How does a protein grip a surface that offers mostly small side chains? The site on this bacterial transglycosylase is largely helical, with alanines, a leucine and a proline lying among polar groups that are costly to bury without a partner. The binder is a 93-residue minibinder. All structures and outcomes here are computed, and none has been tested by experiment.

Target sequence: MLSTTAFAALALQCAASVHPDTAHEVARVESGFNPYAIAEIIPKVERKPGDKGVVSYFPKTKEAALQIVNQIESRNHRYSVGLMQITSTNFANFNTTAEKMFDPCENLKVSEQILVDCYKRGGDILRGLSCYYSGNPETGTKPESDFNNTSYIQRIGFNPPDNKKTGWFLQLKMQSERRM

Starting binder: DRRRRRRRRRRAKLIEAKIRALLAAKELVRRFGDEVDEEKTERMQSYVSFSLRILREEEVSSDPDEVETLLSVLFKRIAKEFAELSSSSSSSR

The predicted pose of the binder on its target:
């Protein structure tokens, strides 16, 4: 798992178009700063009653991570990998691979592109984050039973600005005061 | 005990020097950036403010090599942005 200082350096180097507080909170929620995190997405038709739709893996090495990816691909399932949880269906559009996405800097570069596109489409940071999560600018505010009835936006701790300046580099506000 | 106290004081002096360098960089960004591109200036100020917060919050637990890497990346980014501002200012009159 990356330290806060190591993450900060990577974010400034590899995803500078995203406000560093936003990048930090997305990484925390998506992977807990783990560059080898893998989330396998189970198709609804294959789920048993009571099963979760996502299976998480936390291999210790890149080699182990790639073995898990090969197994998931043999099942023809989608998956999300690495620091910012880049989903396999995005690999072609962003000219990348699972192996590259286990590199924290490459993962951040692709994440930056997706967040930028989502921000432009959504028109504000909340809709942009929802778009990043699901491709839908509204889904990120809806409670999810797999996450104790919390929404993606709640897990990030976004608190909508009252009358703060708008623009590309809008700072994420926390729902409550806390220190890192 | 004496060596541990001396190491702690050396670390504190290094962090303070880095904070002072970042504050100077923030002032430089404010002085030159406002003349050319407000959005780029705000972004650079955000980089400095974020780095200052990390260094202040992580001062006792931070790996010195990771701190040096963060500062190197930050100053490299600021230097690149200033080079672009100087070039744009001279050509865009």
């Amino acid at each position: 798992m990356l330290s806060t200082t190591a993450f900060a350096a990577l974010a400034l180097q590899c995803a500078a178009s995203v406000h560093p507080d936003t990048a930090h909170e997305v990484a925390r929620v998506e992977s807990g700063f783990n560059p080898y995190a893998i989330a396998e997405i189970i198709p609804k038709v294959e789920r048993k009653p009571g099963d979760k739709g996502v299976v998480s893996y936390f291999p210790k090495t890149k080699e182990a991570a790639l073995q898990i990816v090969n197994q998931i691909e043999s099942r023809n399932h989608r998956y999300s990998v690495g620091l910012m949880q880049i989903t396999s269906t995005n690999f072609a559009n962003f000219n990348t691979t699972a192996e590259k996405m286990f590199d924290p800097c490459e993962n951040l570069k692709v994440s930056e592109q997706i967040l930028v596109d989502c921000y432009k489409r959504g028109g504000d940071i909340l809709r942009g984050l929802s778009c990043y999560y699901s491709g839908n600018p509204e889904t990120g505010t809806k409670p999810e039973s797999d996450f104790n009835n919390t929404s993606y936006i709640q897990r990030i701790g976004f608190n909508p600005p009252d009358n703060k300046k708008t623009g590309w580099f809008l700072q994420l506000k926390m729902q409550s005061e806390r220190r890192m | 005990d004496r060596r541990r106290r001396r190491r702690r004081r050396r670390r504190a002096k290094l962090i303070e020097a880095k904070i002072r360098a970042l504050l100077a960089a923030k002032e430089l960004v404010r002085r030159f950036g406002d003349e050319v591109d407000e959005e780029k200036t705000e972004r650079m100020q955000s980089y400095v403010s974020f780095s200052l917060r990390i260094l202040r919050e992580e001062e006792v637990s931070s790996d010195p090599d990771e701190v040096e890497t963060l500062l190197s990346v930050l100053f490299k980014r600021i230097a690149k942005e200033f080079a672009e501002l100087s070039s744009s200012s001279s050509s865009s009159r």

The binder meets the site with its second and third helices. Each trial mutates the running best, initially this starting design, and is judged against it. Residues belong to the binder unless marked as the target's.

Q: Glu39 has no steady target contact, and Ser46 grazes target His19 and Pro20. Is Glu39 to Leu with Ser46 to Arg an upgrade for binding?

A: No, it's a predicted downgrade, and the starting design stays. Arg46 lies against target His19, while Leu39 makes no steady contact. Arginine may be too bulky here, though the contacts don't establish a cause.

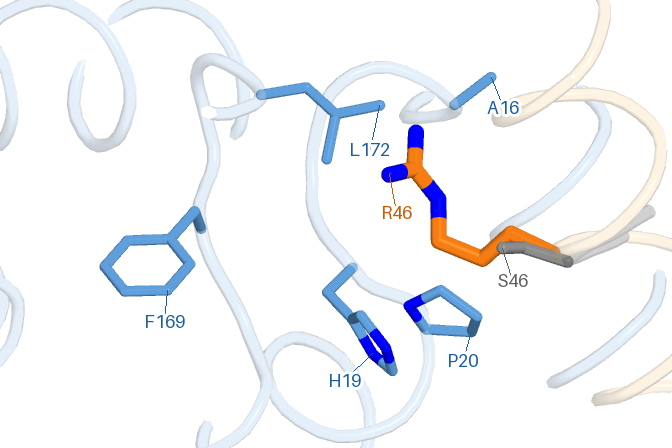
Ser46 to Arg near target His19 and Pro20, with the old side chain gray, the new one orange and target residues blue. Throughout, dashed lines are the polar contacts of just the one model drawn; the discussion ignores those that don't recur across predictions.

Q: Arg53 forms a salt bridge with target Asp21, Val73 rests on target Leu12 and Gln13, Arg43 brushes target Ala16, and Glu39 is free. What happens to binding with Glu39 to Ser, Arg43 to Leu, Arg53 to Met and Val73 to Phe?

A: It is predicted to fall sharply, and no reliable binding arrangement emerges. Methionine cannot keep the salt bridge and phenylalanine may crowd the target helix, but neither is tested alone.

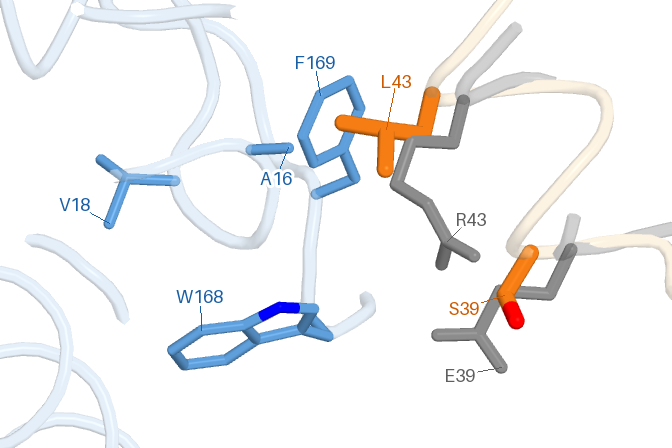
Arg43 to Leu and Glu39 to Ser, overlaid on the earlier pose near target Ala16, Val18 and Trp168.

Q: Phe50 sits against target Ala8, Pro20 and Asp21, while Ser89 and Ser92 have no steady partners. Would you expect Phe50 to Tyr, Ser89 to Glu and Ser92 to Ala to destabilise the complex?

A: No, the model has it stabilised, and this becomes the running best. Tyr50 keeps the ring against target Ala8 and Pro20 and adds a hydrogen bond to target His24. Ile54 now reaches target Ala8 too. The new hydroxyl is the likeliest cause, since the other mutations stay off the interface.

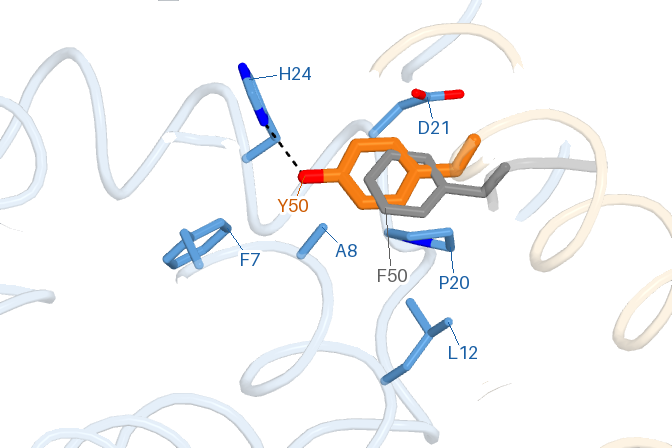
Phe50 to Tyr among target Ala8, Pro20, Asp21 and His24.

Q: Arg53 pairs with target Asp21, Glu58 hydrogen-bonds to target Thr4, and Glu66 hydrogen-bonds to target Ser3 while resting on Thr5. Is Arg53 to Lys, Glu58 to Arg and Glu66 to Gln an upgrade?

A: No, it's predicted to be a sideways move and is not kept. Lys53 preserves the salt bridge and touches target Trp168, Gln66 keeps glutamate's contacts, and Arg58 only skims target Thr5. Retaining the positive charge at 53 and a hydrogen-bonding group at 66 probably limits the effect.

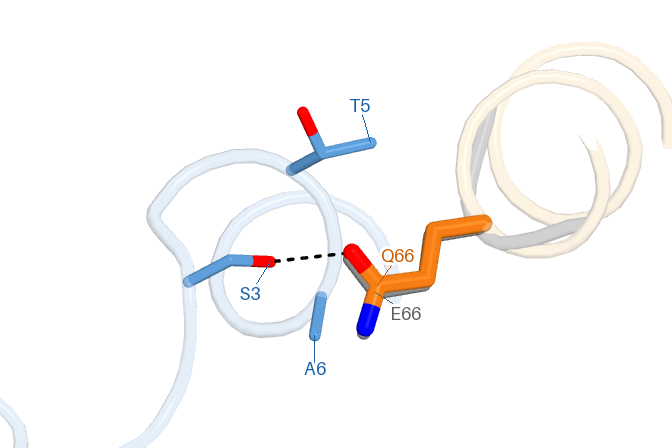
Glu66 to Gln beside target Ser3, Thr5 and Ala6.

Q: Glu42 forms a salt bridge with target Lys173, Glu66 bonds to target Ser3, and Val67 and Thr69 graze target Thr5 and Ala9, respectively. What happens to binding with Glu42 to Tyr, Glu66 to Ser, Val67 to Tyr and Thr69 to Tyr?

A: It likely goes down, so the running best stands. The binder shifts, and the salt bridge and the bond from position 66 disappear. Tyr69 gains a hydrogen bond to target Gln13, and Asp63 picks up target Ser3, but these apparently fail to compensate.

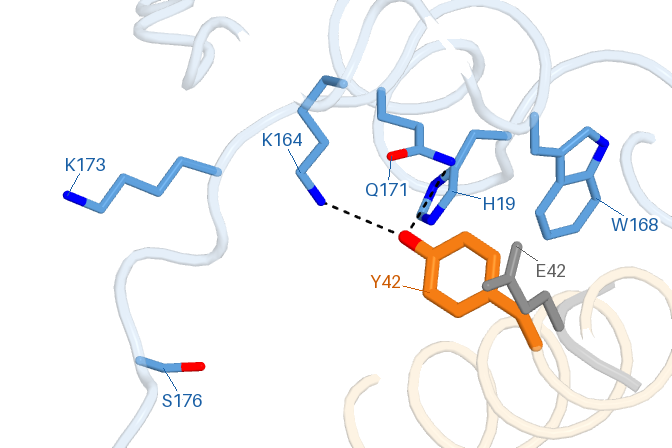
Glu42 to Tyr near target His19, Gln171 and Lys173.

Q: Tyr47 covers target Leu12 and Pro20 and hydrogen-bonds to the target's Ala16 backbone. Glu42 pairs with target Lys173, Arg43 brushes target Ala16, and Ser46 meets target His19 and Pro20. Would Glu42 to Ser, Arg43 to Met, Ser46 to Ala and Tyr47 to Asn destabilise the complex?

A: No, predicted stability stays about the same, and nothing is carried forward. In a shifted pose, Ser42 loses the salt bridge, Ala46 keeps serine's contacts and Asn47 retains only target Leu12. Met43 settles on target Ser17 and His19, and Arg77 bonds to the target's Ala16 backbone, perhaps offsetting the losses.

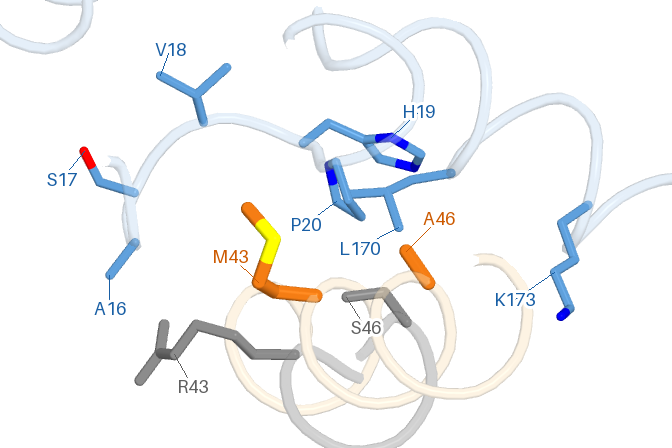
Arg43 to Met and Ser46 to Ala near target Ser17, His19 and Pro20.

Q: Val73 and Leu74 both press on target Leu12, and Glu66 bonds to target Ser3. Is Glu66 to Gln, Val73 to Asp and Leu74 to Phe an upgrade?

A: No, it's a large predicted downgrade, with no trustworthy pose. Gln66 was tolerated earlier, so suspicion falls on burying aspartate against a leucine, crowding it with phenylalanine, or both.

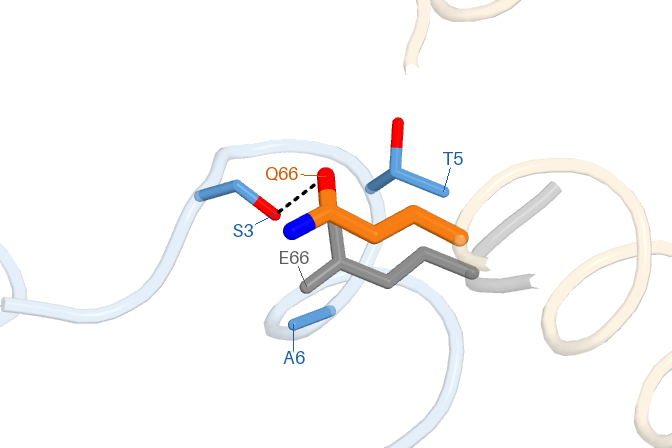
Glu66 to Gln with target Ser3, Thr5 and Ala6.

Q: Tyr47 and Tyr50 together cover target Ala8, Leu12 and Pro20, and loop residue Ser62 grazes target Thr5. What happens to binding with Tyr47 to Thr, Tyr50 to Asp and Ser62 to Ala?

A: It is expected to drop steeply, and the model cannot place the binder with confidence. Position 47 has already accepted a smaller residue, which makes Asp50 the stronger suspect. It replaces a ring with a negative charge near target Asp21.

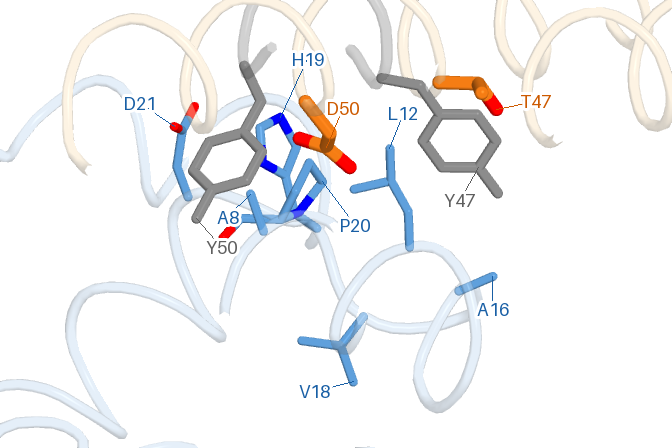
Tyr50 to Asp and Tyr47 to Thr, overlaid on the earlier pose near target Ala8, Leu12, Pro20 and Asp21.

Q: Glu42 pairs with target Lys173, and Ile54 nestles against target Thr4, Thr5 and Ala8. Would you expect Glu42 to Tyr and Ile54 to Asp to destabilise the complex?

A: Yes, the prediction is severe destabilisation, with no dependable pose. An earlier variant carrying Tyr42 still docked, so the likelier problem is stranding a charge among the methyl groups that isoleucine covered.

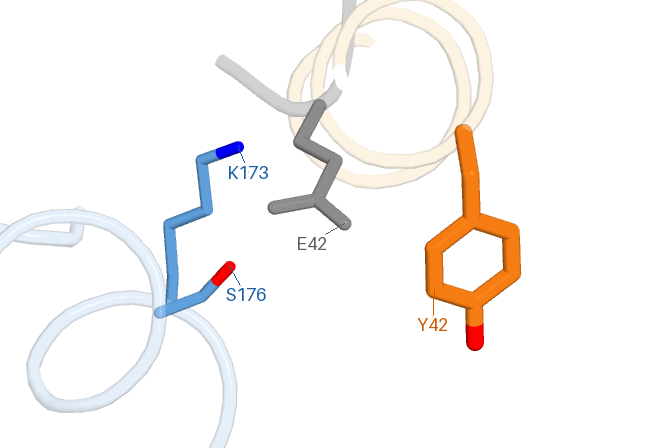
Glu42 to Tyr, overlaid on the earlier pose near target Lys173 and Ser176.

Q: Ala24 and Ala25, in the first helix, have no steady target contact. Is Ala24 to Arg with Ala25 to Leu an upgrade?

A: Yes, it's a predicted upgrade and the new running best. Neither new residue engages the target, although Ser62 gains a hydrogen bond to target Thr5. The effect may pass through the binder's own fold, as the contacts explain little.

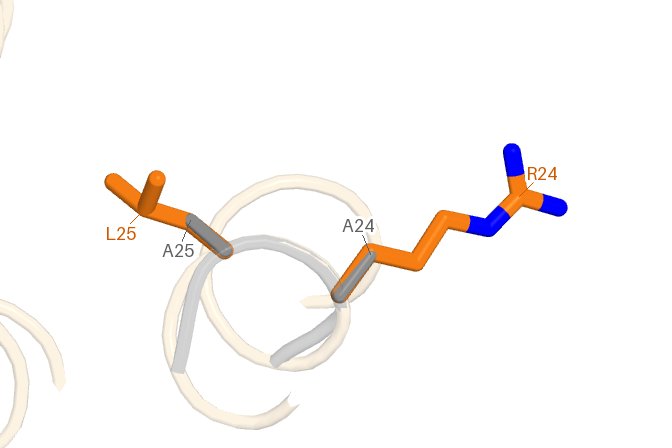
Ala24 to Arg and Ala25 to Leu, with no target residue close enough to draw.

Q: Tyr47 now touches target Leu12, Pro20 and Trp168 and bonds to the target's Ala16 backbone. Asp34, Glu59 and Val60 lack steady partners. What happens to binding with Asp34 to Tyr, Tyr47 to Lys, Glu59 to Asp and Val60 to Leu?

A: It likely goes up, and all four are carried forward. Only Lys47 meets the target, lying across its Leu12, Ala16 and Pro20 and keeping the backbone bond. Lysine's hydrocarbon stem and polar tip can plausibly do both of tyrosine's jobs. Val73 gains target Ala9 and Arg77 gains target Ala16, while Ser62 loses its bond and Arg53 a salt bridge to target Glu25. No single mutation can be credited.

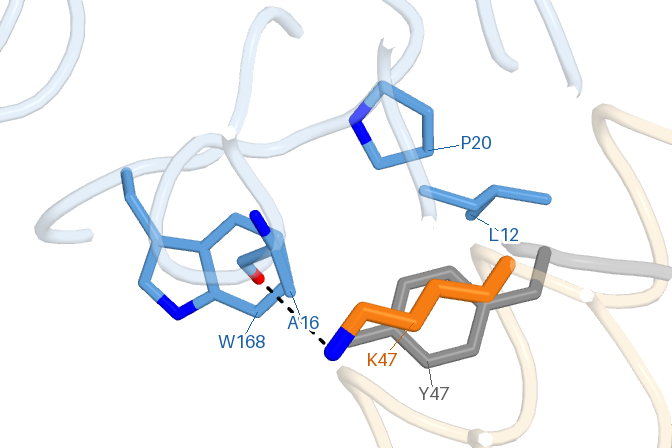
Tyr47 to Lys among target Leu12, Ala16, Pro20 and Trp168.

Q: Leu70 lies on target Thr5, Ala8 and Ala9. Arg77 bonds to the target's Leu12 backbone and rests on its Ala16, while Arg43 is free. Would Arg43 to Gln, Leu70 to Met and Arg77 to Lys destabilise the complex?

A: Yes, and greatly, according to the model. The pose shifts, Gln43 stays free and Met70 keeps leucine's partners, but Lys77 loses the backbone bond and Val73 leaves target Ala9. Charge alone seems insufficient at 77, where arginine's reach and broad hydrogen-bonding head may matter.

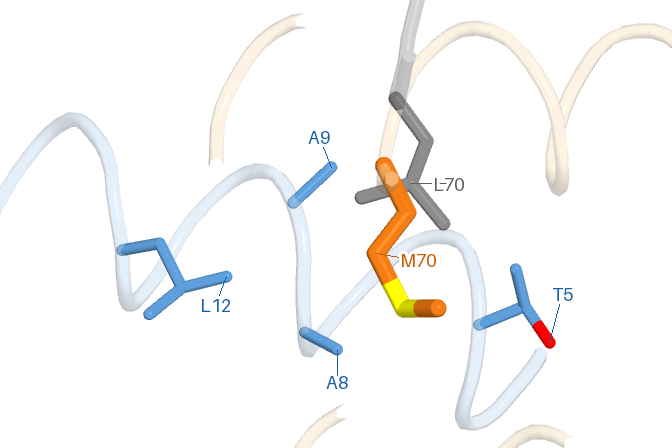
Leu70 to Met against target Thr5, Ala8, Ala9 and Leu12.

Q: Tyr50, Glu58 and Arg77 hydrogen-bond to target His24, Thr4 and the Leu12 backbone, respectively, and Glu42 now has no steady partner. Is Glu42 to Gln, Tyr50 to Arg, Glu58 to Pro and Arg77 to Glu an upgrade?

A: No, it's a steep predicted downgrade without a credible pose. The ring at 50 is gone, proline may disturb the second helix, and glutamate cannot donate a bond to a backbone carbonyl. Any of these could contribute.

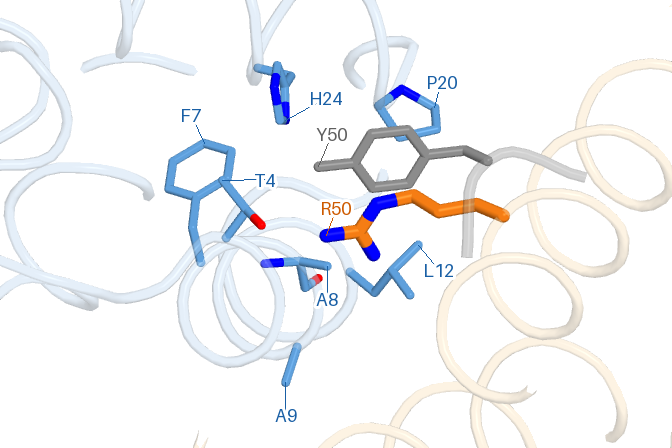
Tyr50 to Arg, overlaid on the earlier pose near target Ala8, Pro20 and His24.

Q: Glu58 bonds to target Thr4, and Glu66 to target Ser3. What happens to binding with Glu58 to Thr and Glu66 to Asp?

A: It likely stays put, and the running best is unchanged. Asp66 still bonds to target Ser3 and touches target Thr5 and Ala6, while Thr58 makes only glancing contact. As with Arg58, the bond to target Thr4 appears dispensable.

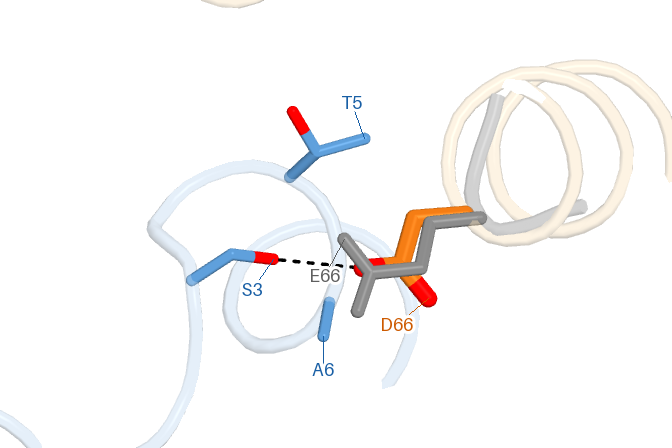
Glu66 to Asp beside target Ser3, Thr5 and Ala6.

Q: Tyr50 bonds to target His24, Glu66 bonds to target Ser3, Leu70 covers target Thr5, Ala8 and Ala9, and Glu42 is free. Would Glu42 to Leu, Tyr50 to Leu, Glu66 to Pro and Leu70 to Glu destabilise the complex?

A: Yes, it is predicted to be much less stable, and no convincing pose is found. Losing both hydrogen bonds while putting a charge against the target's alanines probably costs too much.

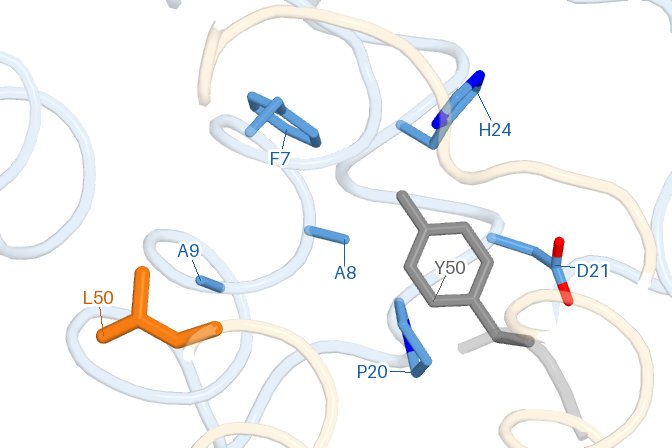
Tyr50 to Leu, overlaid on the earlier pose near target Ala8, Pro20, Asp21 and His24.

The best design overall carries Ala24 to Arg, Ala25 to Leu, Asp34 to Tyr, Tyr47 to Lys, Phe50 to Tyr, Glu59 to Asp, Val60 to Leu, Ser89 to Glu and Ser92 to Ala. Its interface is modelled with confidence, and its predicted binding is far better than the starting design's.

Final binder: DRRRRRRRRRRAKLIEAKIRALLRLKELVRRFGYEVDEEKTERMQSKVSYSLRILREEDLSSDPDEVETLLSVLFKRIAKEFAELSSSESSAR

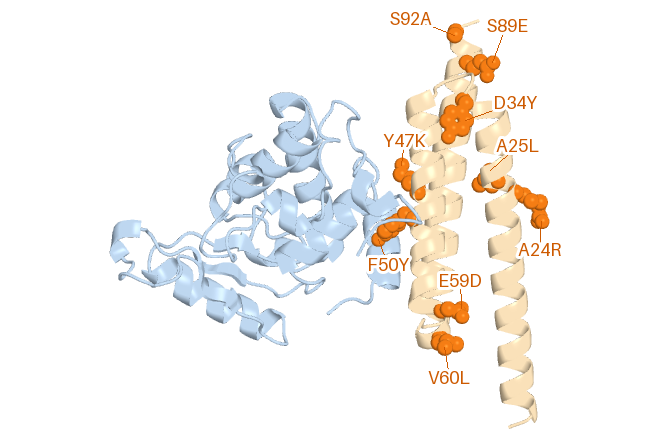
The final complex, with the target pale blue, the binder pale orange and side chains that differ from the start as orange spheres.

For this target, the predictions favor a nonpolar core of Ile54, Leu70, Val73 and Leu74 over target Ala8, Ala9 and Leu12. Beside it, they favor tyrosine at 50 for target Pro20 and His24, and lysine at 47 for packing and a bond to the target's Ala16 backbone. Around the rim, they favor a positive charge at 53 for target Asp21, arginine at 77 for the target's Leu12 backbone, Glu, Gln or Asp at 66 for target Ser3, and a small residue at 46 beside target His19. Position 58 is more forgiving.

Although these mutations were tested only in combination, the predictions argue against acidic residues in the core, losing the ring at 50, phenylalanine at 73 or 74, replacing Arg77, and proline in the contacting helices.